User: How does this nanobody sit on its target, a bacterial PH domain-containing protein?

Target: MAKLDLREGEELIEQAAVSHVKKVLIMPQANPGNLFVTNQRVVFRPTQGRPSSQFEYELSDLRSFSVGMASTITLHTKSGEEHKITGMFNKKLISALEKAGLAQE

Starting design: QLQLVESGGGLVQAGGSMRLSCAASRNIRFSLVGWHRQAPGKQRELVAKILLGEIMYADSVKGRFTISRDNTKNTVYLQMNSLKVEDTAVYYCAAADVNDKDDYWGQGTQVTVSS

Predicted structure:
């Protein structure tokens, strides 16, 4: 069920199977799902991950992203939230975030 | 501060096997741990990673390499079987906690596969 219903004028830039890693107290929680980068928003929809790991941000609500070891990307929101994403992706997803207008920190 | 020390590299003939170890200076049970490699003239690439029960491999090594963890020894392993000349590279162990802003890297260990 790896689909995103696109809005009028919205174009999918990249879709990647990833894991959204959340901290629950002191423990990591890995949430497999799909990350969608469009010309309007960044959306994570869990597949095997918990429904609460879902997020959706308009591009205007995102500040930047950073890249770490093991194909890790952290999305930084303007409200100060951070969302850590891991997978076996690399250049395609990073290029999509840059094409969508997010700065790499 | 986390220190990582790789060991087990060396020279091996194609078709052979080798096991790399990554010893951590503290508990890494909840850390994301990855093995990366860099061949001469190429960019460093992720080969395998482990976070709790989630394990992923690069397509080029699936079925030949196995990552595993021994939490009682704070050690992560990379078992490499059916080695090919193209597996020749410096192999690096890296780790981070989910909320840690710093990545920690070992110094690397050379693996050379001869035909």
């Amino acid at each position: 069920m790896a689909k995103l219903d696109l809005r009028e004028g919205e174009e999918l830039i990249e879709q990647a199977a990833v894991s959204h890693v959340k901290k629950v107290l002191i423990m990591p929680q890995a949430n497999p799902g799909n990350l969608f980068v469009t010309n309007q928003r960044v959306v994570f929809r869990p597949t095997q991950g918990r429904p609460s790991s879902q997020f959706e941000y308009e591009l205007s609500d995102l500040r930047s992203f950073s890249v770490g070891m093991a194909s890790t990307i952290t999305l930084h929101t303007k409200s100060g939230e951070e969302h850590k994403i891991t997978g076996m992706f690399n250049k395609k997803l990073i290029s999509a975030l840059e094409k969508a207008g997010l700065a790499q920190e | 501060q986390l220190q990582l020390v790789e060991s087990g590299g060396g020279l091996v003939q194609a078709g052979g096997s080798m096991r790399l170890s990554c010893a951590a200076s503290r508990n890494i049970r909840f850390s994301l741990v990855g093995w990366h490699r860099q061949a001469p003239g190429k960019q460093r690439e992720l080969v395998a990673k482990i976070l709790l029960g989630e394990i992923m491999y690069a397509d080029s090594v699936k079925g030949r390499f196995t990552i595993s963890r021994d939490n009682t020894k704070n050690t992560v392993y990379l078992q490499m079987n059916s080695l090919k000349v193209e597996d020749t590279a410096v192999y690096y162990c890296a780790a981070a906690d989910v909320n840690d802003k710093d990545d920690y890297w070992g110094q690397g260990t050379q693996v050379t596969v001869s035909s």

Advisor: The structures and outcomes discussed here are computed predictions, plausible but unverified by measurement. Numbering is sequential along each chain, with no antibody scheme.

The binder surrounds target Met69 with Leu32, His36, Ala94, Ala96, Asp103 and Trp105. Its Lys49 reaches the target loops at Ala70 and Gly87, while its Phe30, Leu51, Leu52 and Val98 gather around target Pro28. This is our initial working design.

User: Binder Gly34 in CDR1 grazes target Met69, and binder Ala58 grazes target Met88. Classify the effect of Gly34Gln with Ala58Ser on binding as increased, decreased or unchanged.

Advisor: Decreased, and sharply, in the prediction. No reliable pose emerges. Glutamine may crowd the space around target Met69, but the two edits cannot be judged separately.

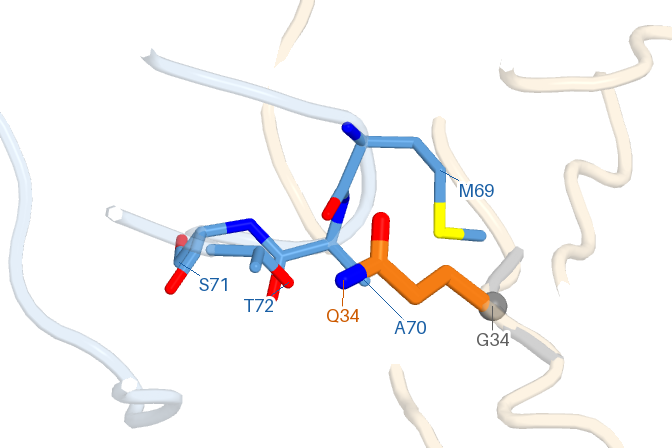
Gly34Gln laid onto the earlier design's pose, with the old residue in gray, the new side chain in orange and target Met69, Ala70, Ser71 and Thr72 in blue. In every panel, a dashed line is a polar contact in that particular model; only those that persist from model to model count as bonds in the text.

User: Binder Leu32 rests against target Met69 and Ala70, and binder Ala94 also meets that methionine. Would the Leu32Ser, Ala94Val variant bind less well than the working design?

Advisor: Yes, it is predicted to bind far less well, and its placement is uncertain. Serine may strip hydrophobic cover from the methionine, branched valine may crowd it, or both.

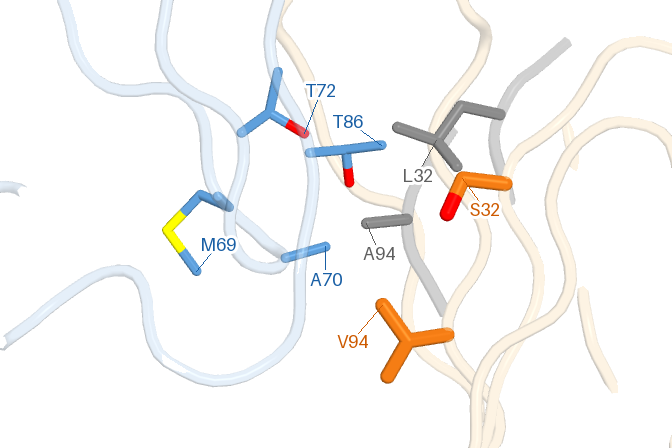
Leu32Ser and Ala94Val with target Met69, Ala70, Thr72 and Thr86.

User: Claim: Gly34Tyr alone, replacing the glycine that skims target Met69, leaves binding about equal. True or false?

Advisor: False; the variant is expected to bind worse. It cannot be placed with confidence, but this single edit suggests that the position has little room for a large side chain.

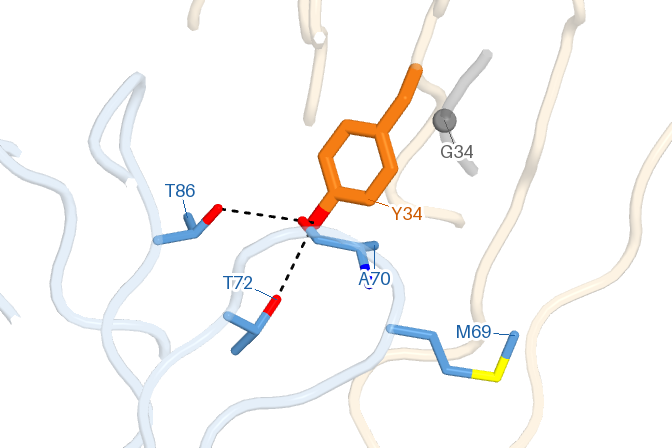
Gly34Tyr with target Met69, Ala70, Thr72 and Thr86.

User: Binder Phe30 lies against target Met27 and Pro28. Binder Asp103 touches target Met69 and hydrogen-bonds to its backbone. Real talk, is Phe30Tyr with Asp103Glu bad news for binding?

Advisor: No, the predicted news is neutral. Tyrosine keeps the ring's contacts, and glutamate keeps the backbone bond while also touching target Gly68. Both probably preserve the chemistry that matters. The working design stays as it is.

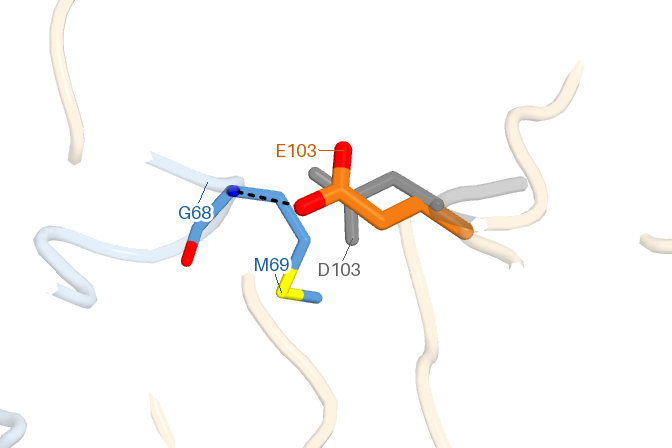
Asp103Glu beside target Gly68 and Met69.

User: Binder Lys49 in CDR2 contacts target Ala70, Thr86 and Gly87, hydrogen-bonding to the threonine and to the backbones of the other two. Does Lys49His increase binding, decrease it or leave it unchanged?

Advisor: Modelled binding decreases greatly, with no dependable pose. Lysine's long chain ends in a charged group that can donate several hydrogen bonds. A shorter, stiffer, mostly neutral histidine probably cannot reach the same partners.

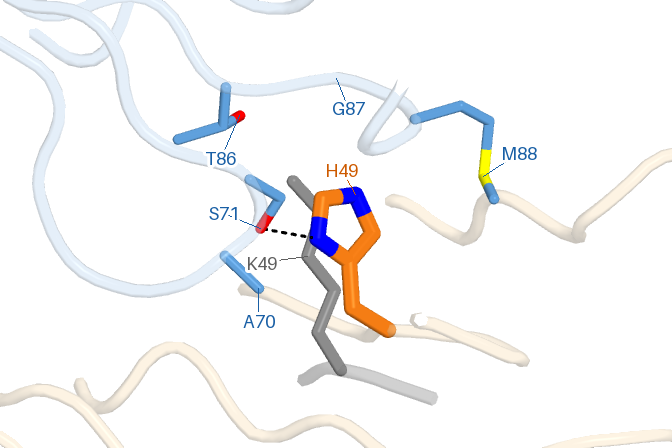
Lys49His with target Ala70, Thr86 and Gly87.

User: Would Lys49Ala, replacing that same hydrogen-bonding lysine, bind less well than the working design?

Advisor: Yes, less well by prediction. Alanine only brushes target Ala70, the lysine's bonds vanish, and binder His36, Leu46 and Leu51 lose some packing. Both replacements point to the lysine as an anchor. Histidine may cost more because it also puts a ring in a confined space.

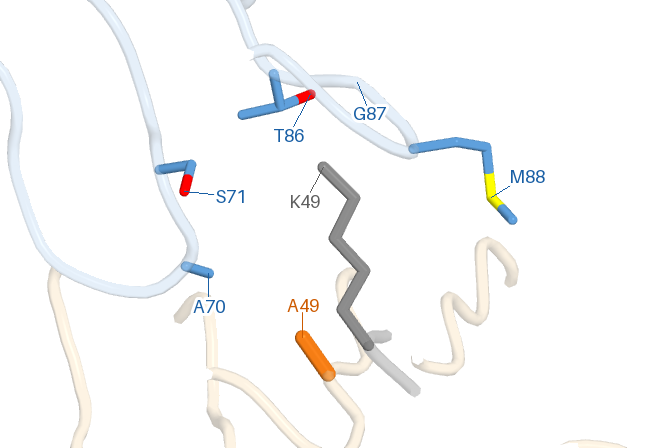
Lys49Ala with target Ala70, Thr86 and Gly87.

User: In the binder's CDR3, Asn99 touches target Lys23, and Asp103 bonds to the backbone of target Met69. Claim: the Asn99Tyr, Asp103Ser variant and the working design bind about equally. True or false?

Advisor: False; computed binding is worse, and the pose shifts. Tyrosine contacts target Val21, Lys23, Pro28 and Lys84, bonding to the backbones of the first two. Serine still touches target Met69 but lacks the backbone bond. That loss or the shift may outweigh the new contacts, though neither edit is isolated.

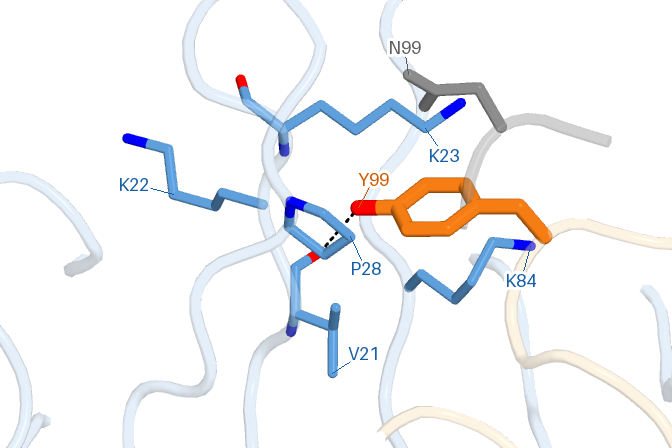
Asn99Tyr with target Val21, Lys23, Pro28 and Lys84.

User: Take binder Phe30 on target Met27 and Pro28 again, and binder Asp103 on target Met69. Is Phe30Val with Asp103Gln bad news?

Advisor: Yes, predicted binding suffers. Without a trustworthy pose, the reason is tentative: valine offers less surface than the ring, and glutamine lacks aspartate's charge. Either could matter.

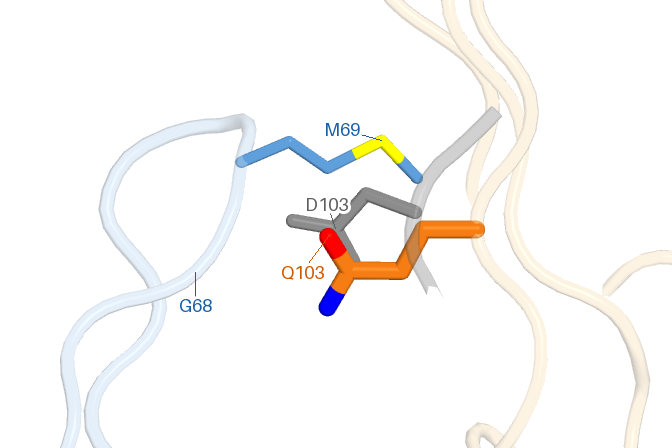
Asp103Gln with target Gly68 and Met69.

User: Binder Val98 contacts target Val21, Pro28 and Lys84, and its backbone hydrogen-bonds to that lysine. Classify binding after Val98Thr: increased, decreased or unchanged?

Advisor: Essentially unchanged, as modelled. Threonine keeps the backbone bond and the contacts with target Val21 and Pro28, likely because it resembles valine in shape. Its packing against the lysine goes, as does that of binder Leu51 against target Pro28. The working design is still the starting sequence.

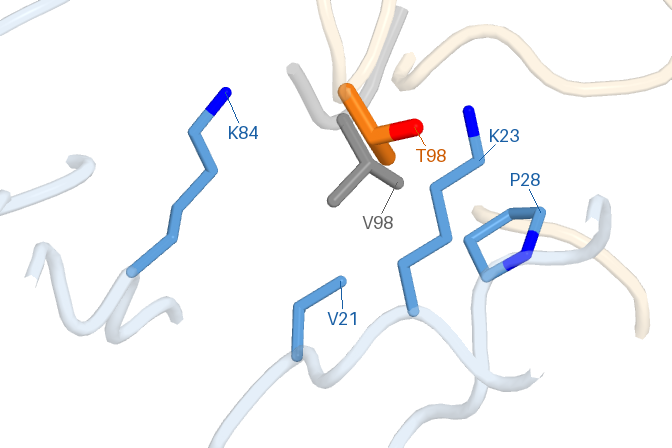
Val98Thr with target Val21, Lys23, Pro28 and Lys84.

User: In CDR2, binder Leu52 leans on target Pro28, and binder Glu54 hydrogen-bonds to target Ser19. Would the Leu52Pro, Glu54Leu variant bind less well?

Advisor: No, it is predicted to bind better, and both edits enter the working design. Proline meets target Met27 and Pro28, leucine meets target Ala30, and binder Phe30 now reaches target Ile26. The Ser19 bond goes, along with binder Gln43's bond to target Lys91 and binder Asn99's packing against target Lys23. Proline may steady the loop while leucine suits a nonpolar patch, but the credit belongs to the pair.

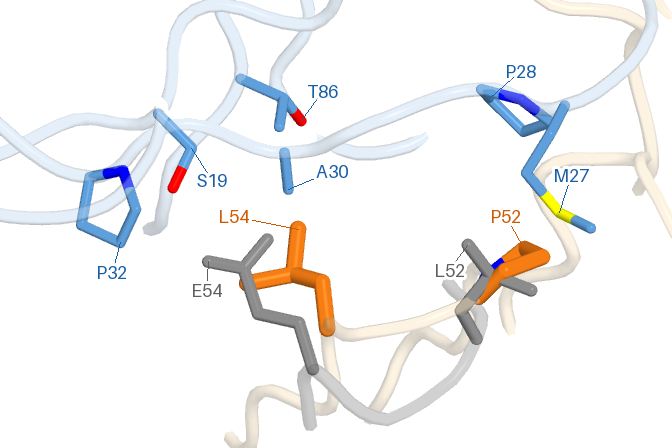
Leu52Pro and Glu54Leu with target Ser19, Met27, Pro28 and Ala30.

User: Binder Leu51 sits against target Val21 and Pro28. True or false: Leu51Tyr binds about as well as the new working design?

Advisor: False; expected binding is far worse. Tyrosine keeps those contacts and adds target Gln29 and Ala30. However, binder Pro52 and Val98 lose target Pro28, and binder Phe30 loses target Ile26. The larger ring seems to push its neighbours off the surface.

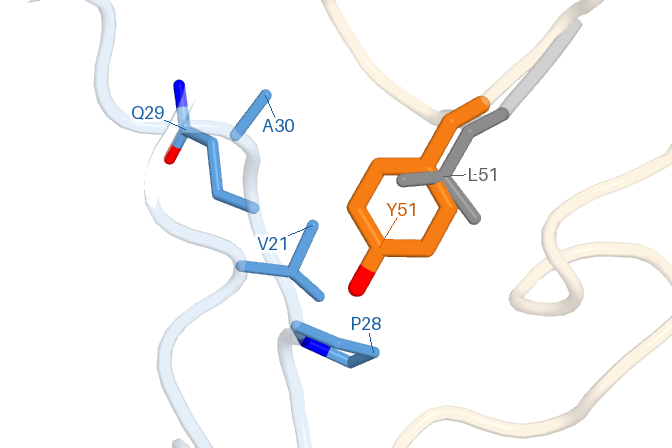
Leu51Tyr with target Val21, Pro28, Gln29 and Ala30.

User: Binder Phe30 now covers target Ile26, Met27 and Pro28, and binder Ala58 touches target Phe89. Real talk, does Phe30Leu with Ala58Met hurt binding?

Advisor: No, the prediction is about even, and neither edit is kept. Leucine holds the same partners, suggesting that an aromatic ring is not essential there. Methionine only grazes target Met88, and binder Asn99 regains target Lys23.

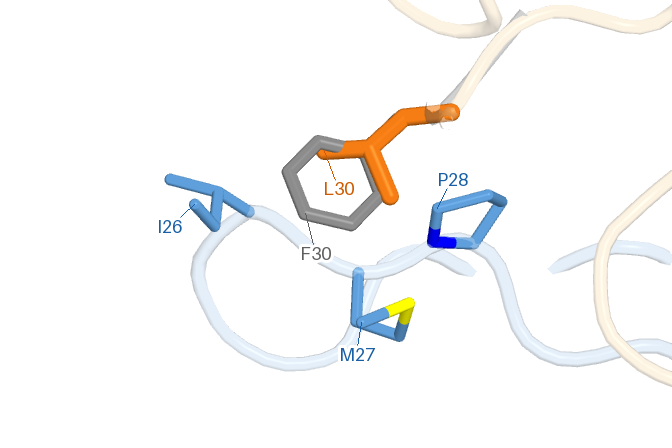
Phe30Leu with target Ile26, Met27 and Pro28.

User: Phe30Thr replaces that same ring, and Gly34Val replaces the glycine beside target Met69. Together, do they increase binding, decrease it or leave it unchanged?

Advisor: They decrease predicted binding. Threonine keeps target Met27 and Pro28 but loses Ile26, while binder Asn99 gains bonds to target Lys23 and Ile26. Valine presses on target Met69 and Ala70, and binder His36 and Lys49 lose packing against that alanine, with His36 also losing its bond to the backbone. Valine may act as a wedge, consistent with Gly34Tyr, although threonine could share the blame.

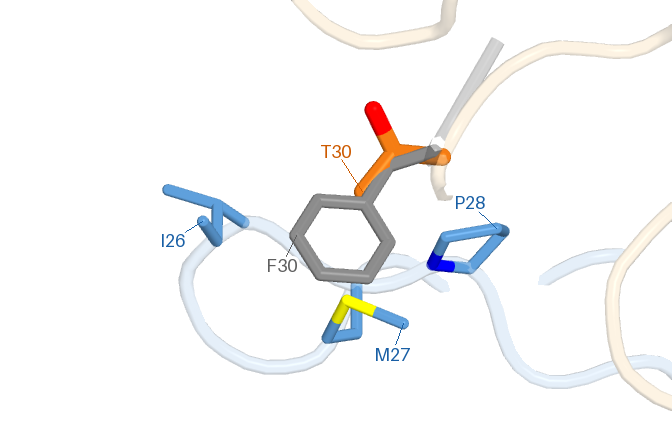
Phe30Thr with target Ile26, Met27 and Pro28.

User: In the working design, binder Val98 touches target Pro28 and bonds through its backbone to target Lys84. Binder Asn99 hardly reaches target Lys23. Would Val98Ile with Asn99Asp bind less well?

Advisor: No, computed binding improves, and both edits are carried forward. Isoleucine fits against target Val21, Pro28 and Lys84, without the backbone bond, and aspartate forms a salt bridge with target Lys23. Fuller packing and charge pairing are both plausible contributors.

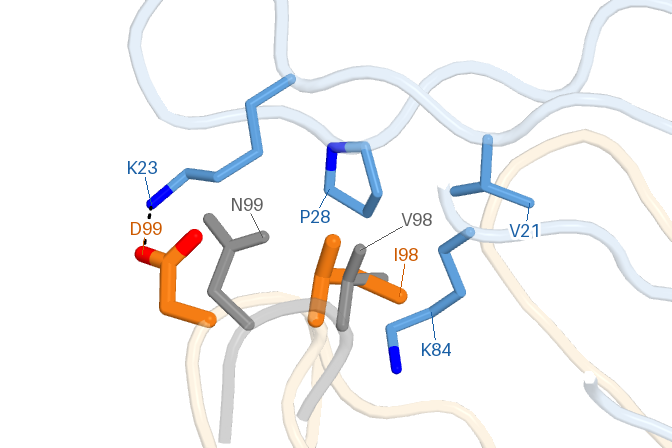
Val98Ile and Asn99Asp with target Val21, Lys23, Pro28 and Lys84.

User: Binder Gly53 makes no consistent target contact. Claim: Gly53Asp and the working design bind about equally. True or false?

Advisor: False; the variant is predicted to bind better and becomes the working design. Aspartate contacts target Gln29 and Ala30 and hydrogen-bonds to the alanine's backbone. The gain likely comes from giving an unused position a polar grip on that strand.

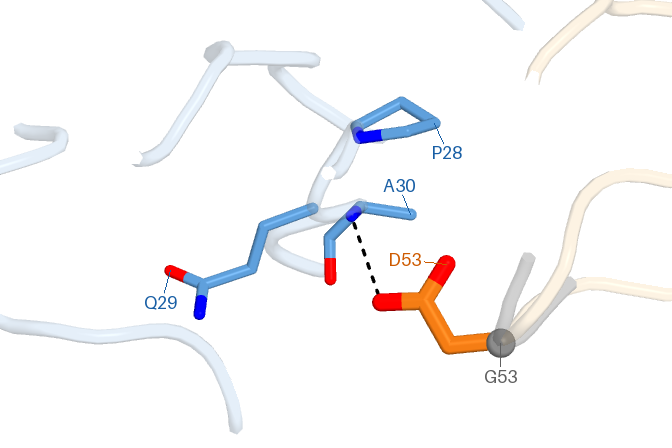
Gly53Asp with target Pro28, Gln29 and Ala30.

User: Binder Leu32 contacts target Met69 and Ala70, and binder Leu51 contacts target Val21 and Pro28. Is Leu32Phe with Leu51His bad news for binding?

Advisor: Yes, modelled binding suffers badly, and the edits are dropped. No convincing pose remains to explain it. Rings may fit poorly at either leucine site, as Leu51Tyr suggests for one of them.

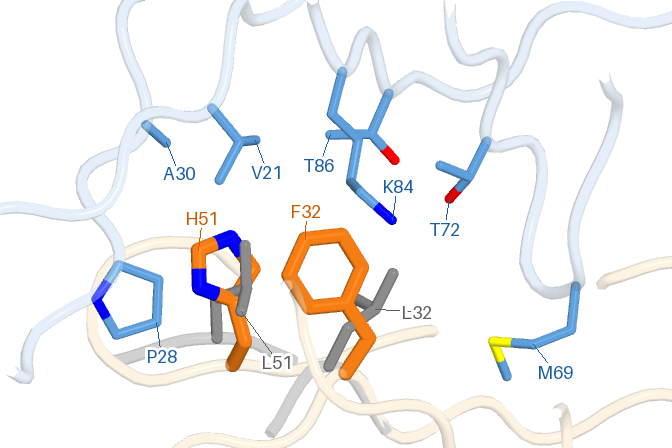
Leu32Phe and Leu51His with target Val21, Pro28, Ala30 and Met69.

User: Which design comes out best overall?

Advisor: The one carrying Leu52Pro, Gly53Asp, Glu54Leu, Val98Ile and Asn99Asp. It is predicted to bind far better than the start, with a confidently modelled interface.

Final design: QLQLVESGGGLVQAGGSMRLSCAASRNIRFSLVGWHRQAPGKQRELVAKILPDLIMYADSVKGRFTISRDNTKNTVYLQMNSLKVEDTAVYYCAAADIDDKDDYWGQGTQVTVSS

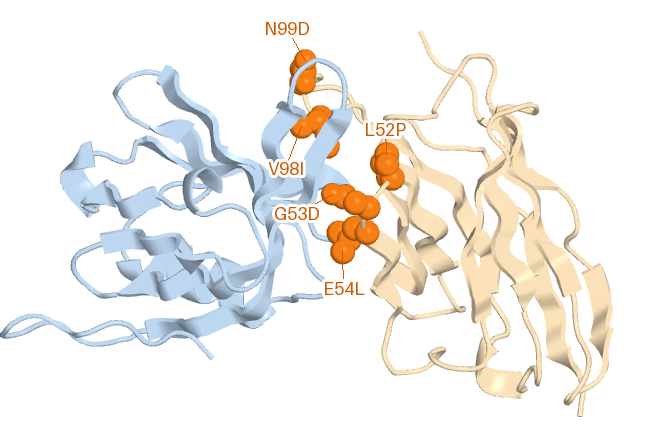
The whole final complex, with the target in pale blue, the binder in pale orange and side chains that differ from the start as orange spheres.

User: So what does this target want from a binder?

Advisor: The predictions favor a snug enclosure for target Met69, built from binder Leu32, His36, Ala94, Ala96 and Trp105, with glycine at 34 and an acidic residue at 103 bonding to the methionine's backbone. Beside it, they favor binder Lys49 for hydrogen bonds to target Ala70, Thr86 and Gly87.

Around target Pro28, they favor a sizeable hydrophobic side chain at binder position 30, leucine at 51, and Pro52 together with Leu54, flanking an Asp53 that bonds to the backbone of target Ala30. Binder Ile98 and Asp99 are also favored as a pair, combining nonpolar packing with a negative charge facing target Lys23.

On the binder, they argue against bulk at 34, rings at 51 and replacing Lys49. Less certainly, since those edits come in pairs, they discourage changing Leu32 or Ala94, shrinking 30 to valine or threonine, and removing the acid at 103. Extra contacts appear to be a poor trade when they pull neighbouring residues off target Pro28 or Ala70.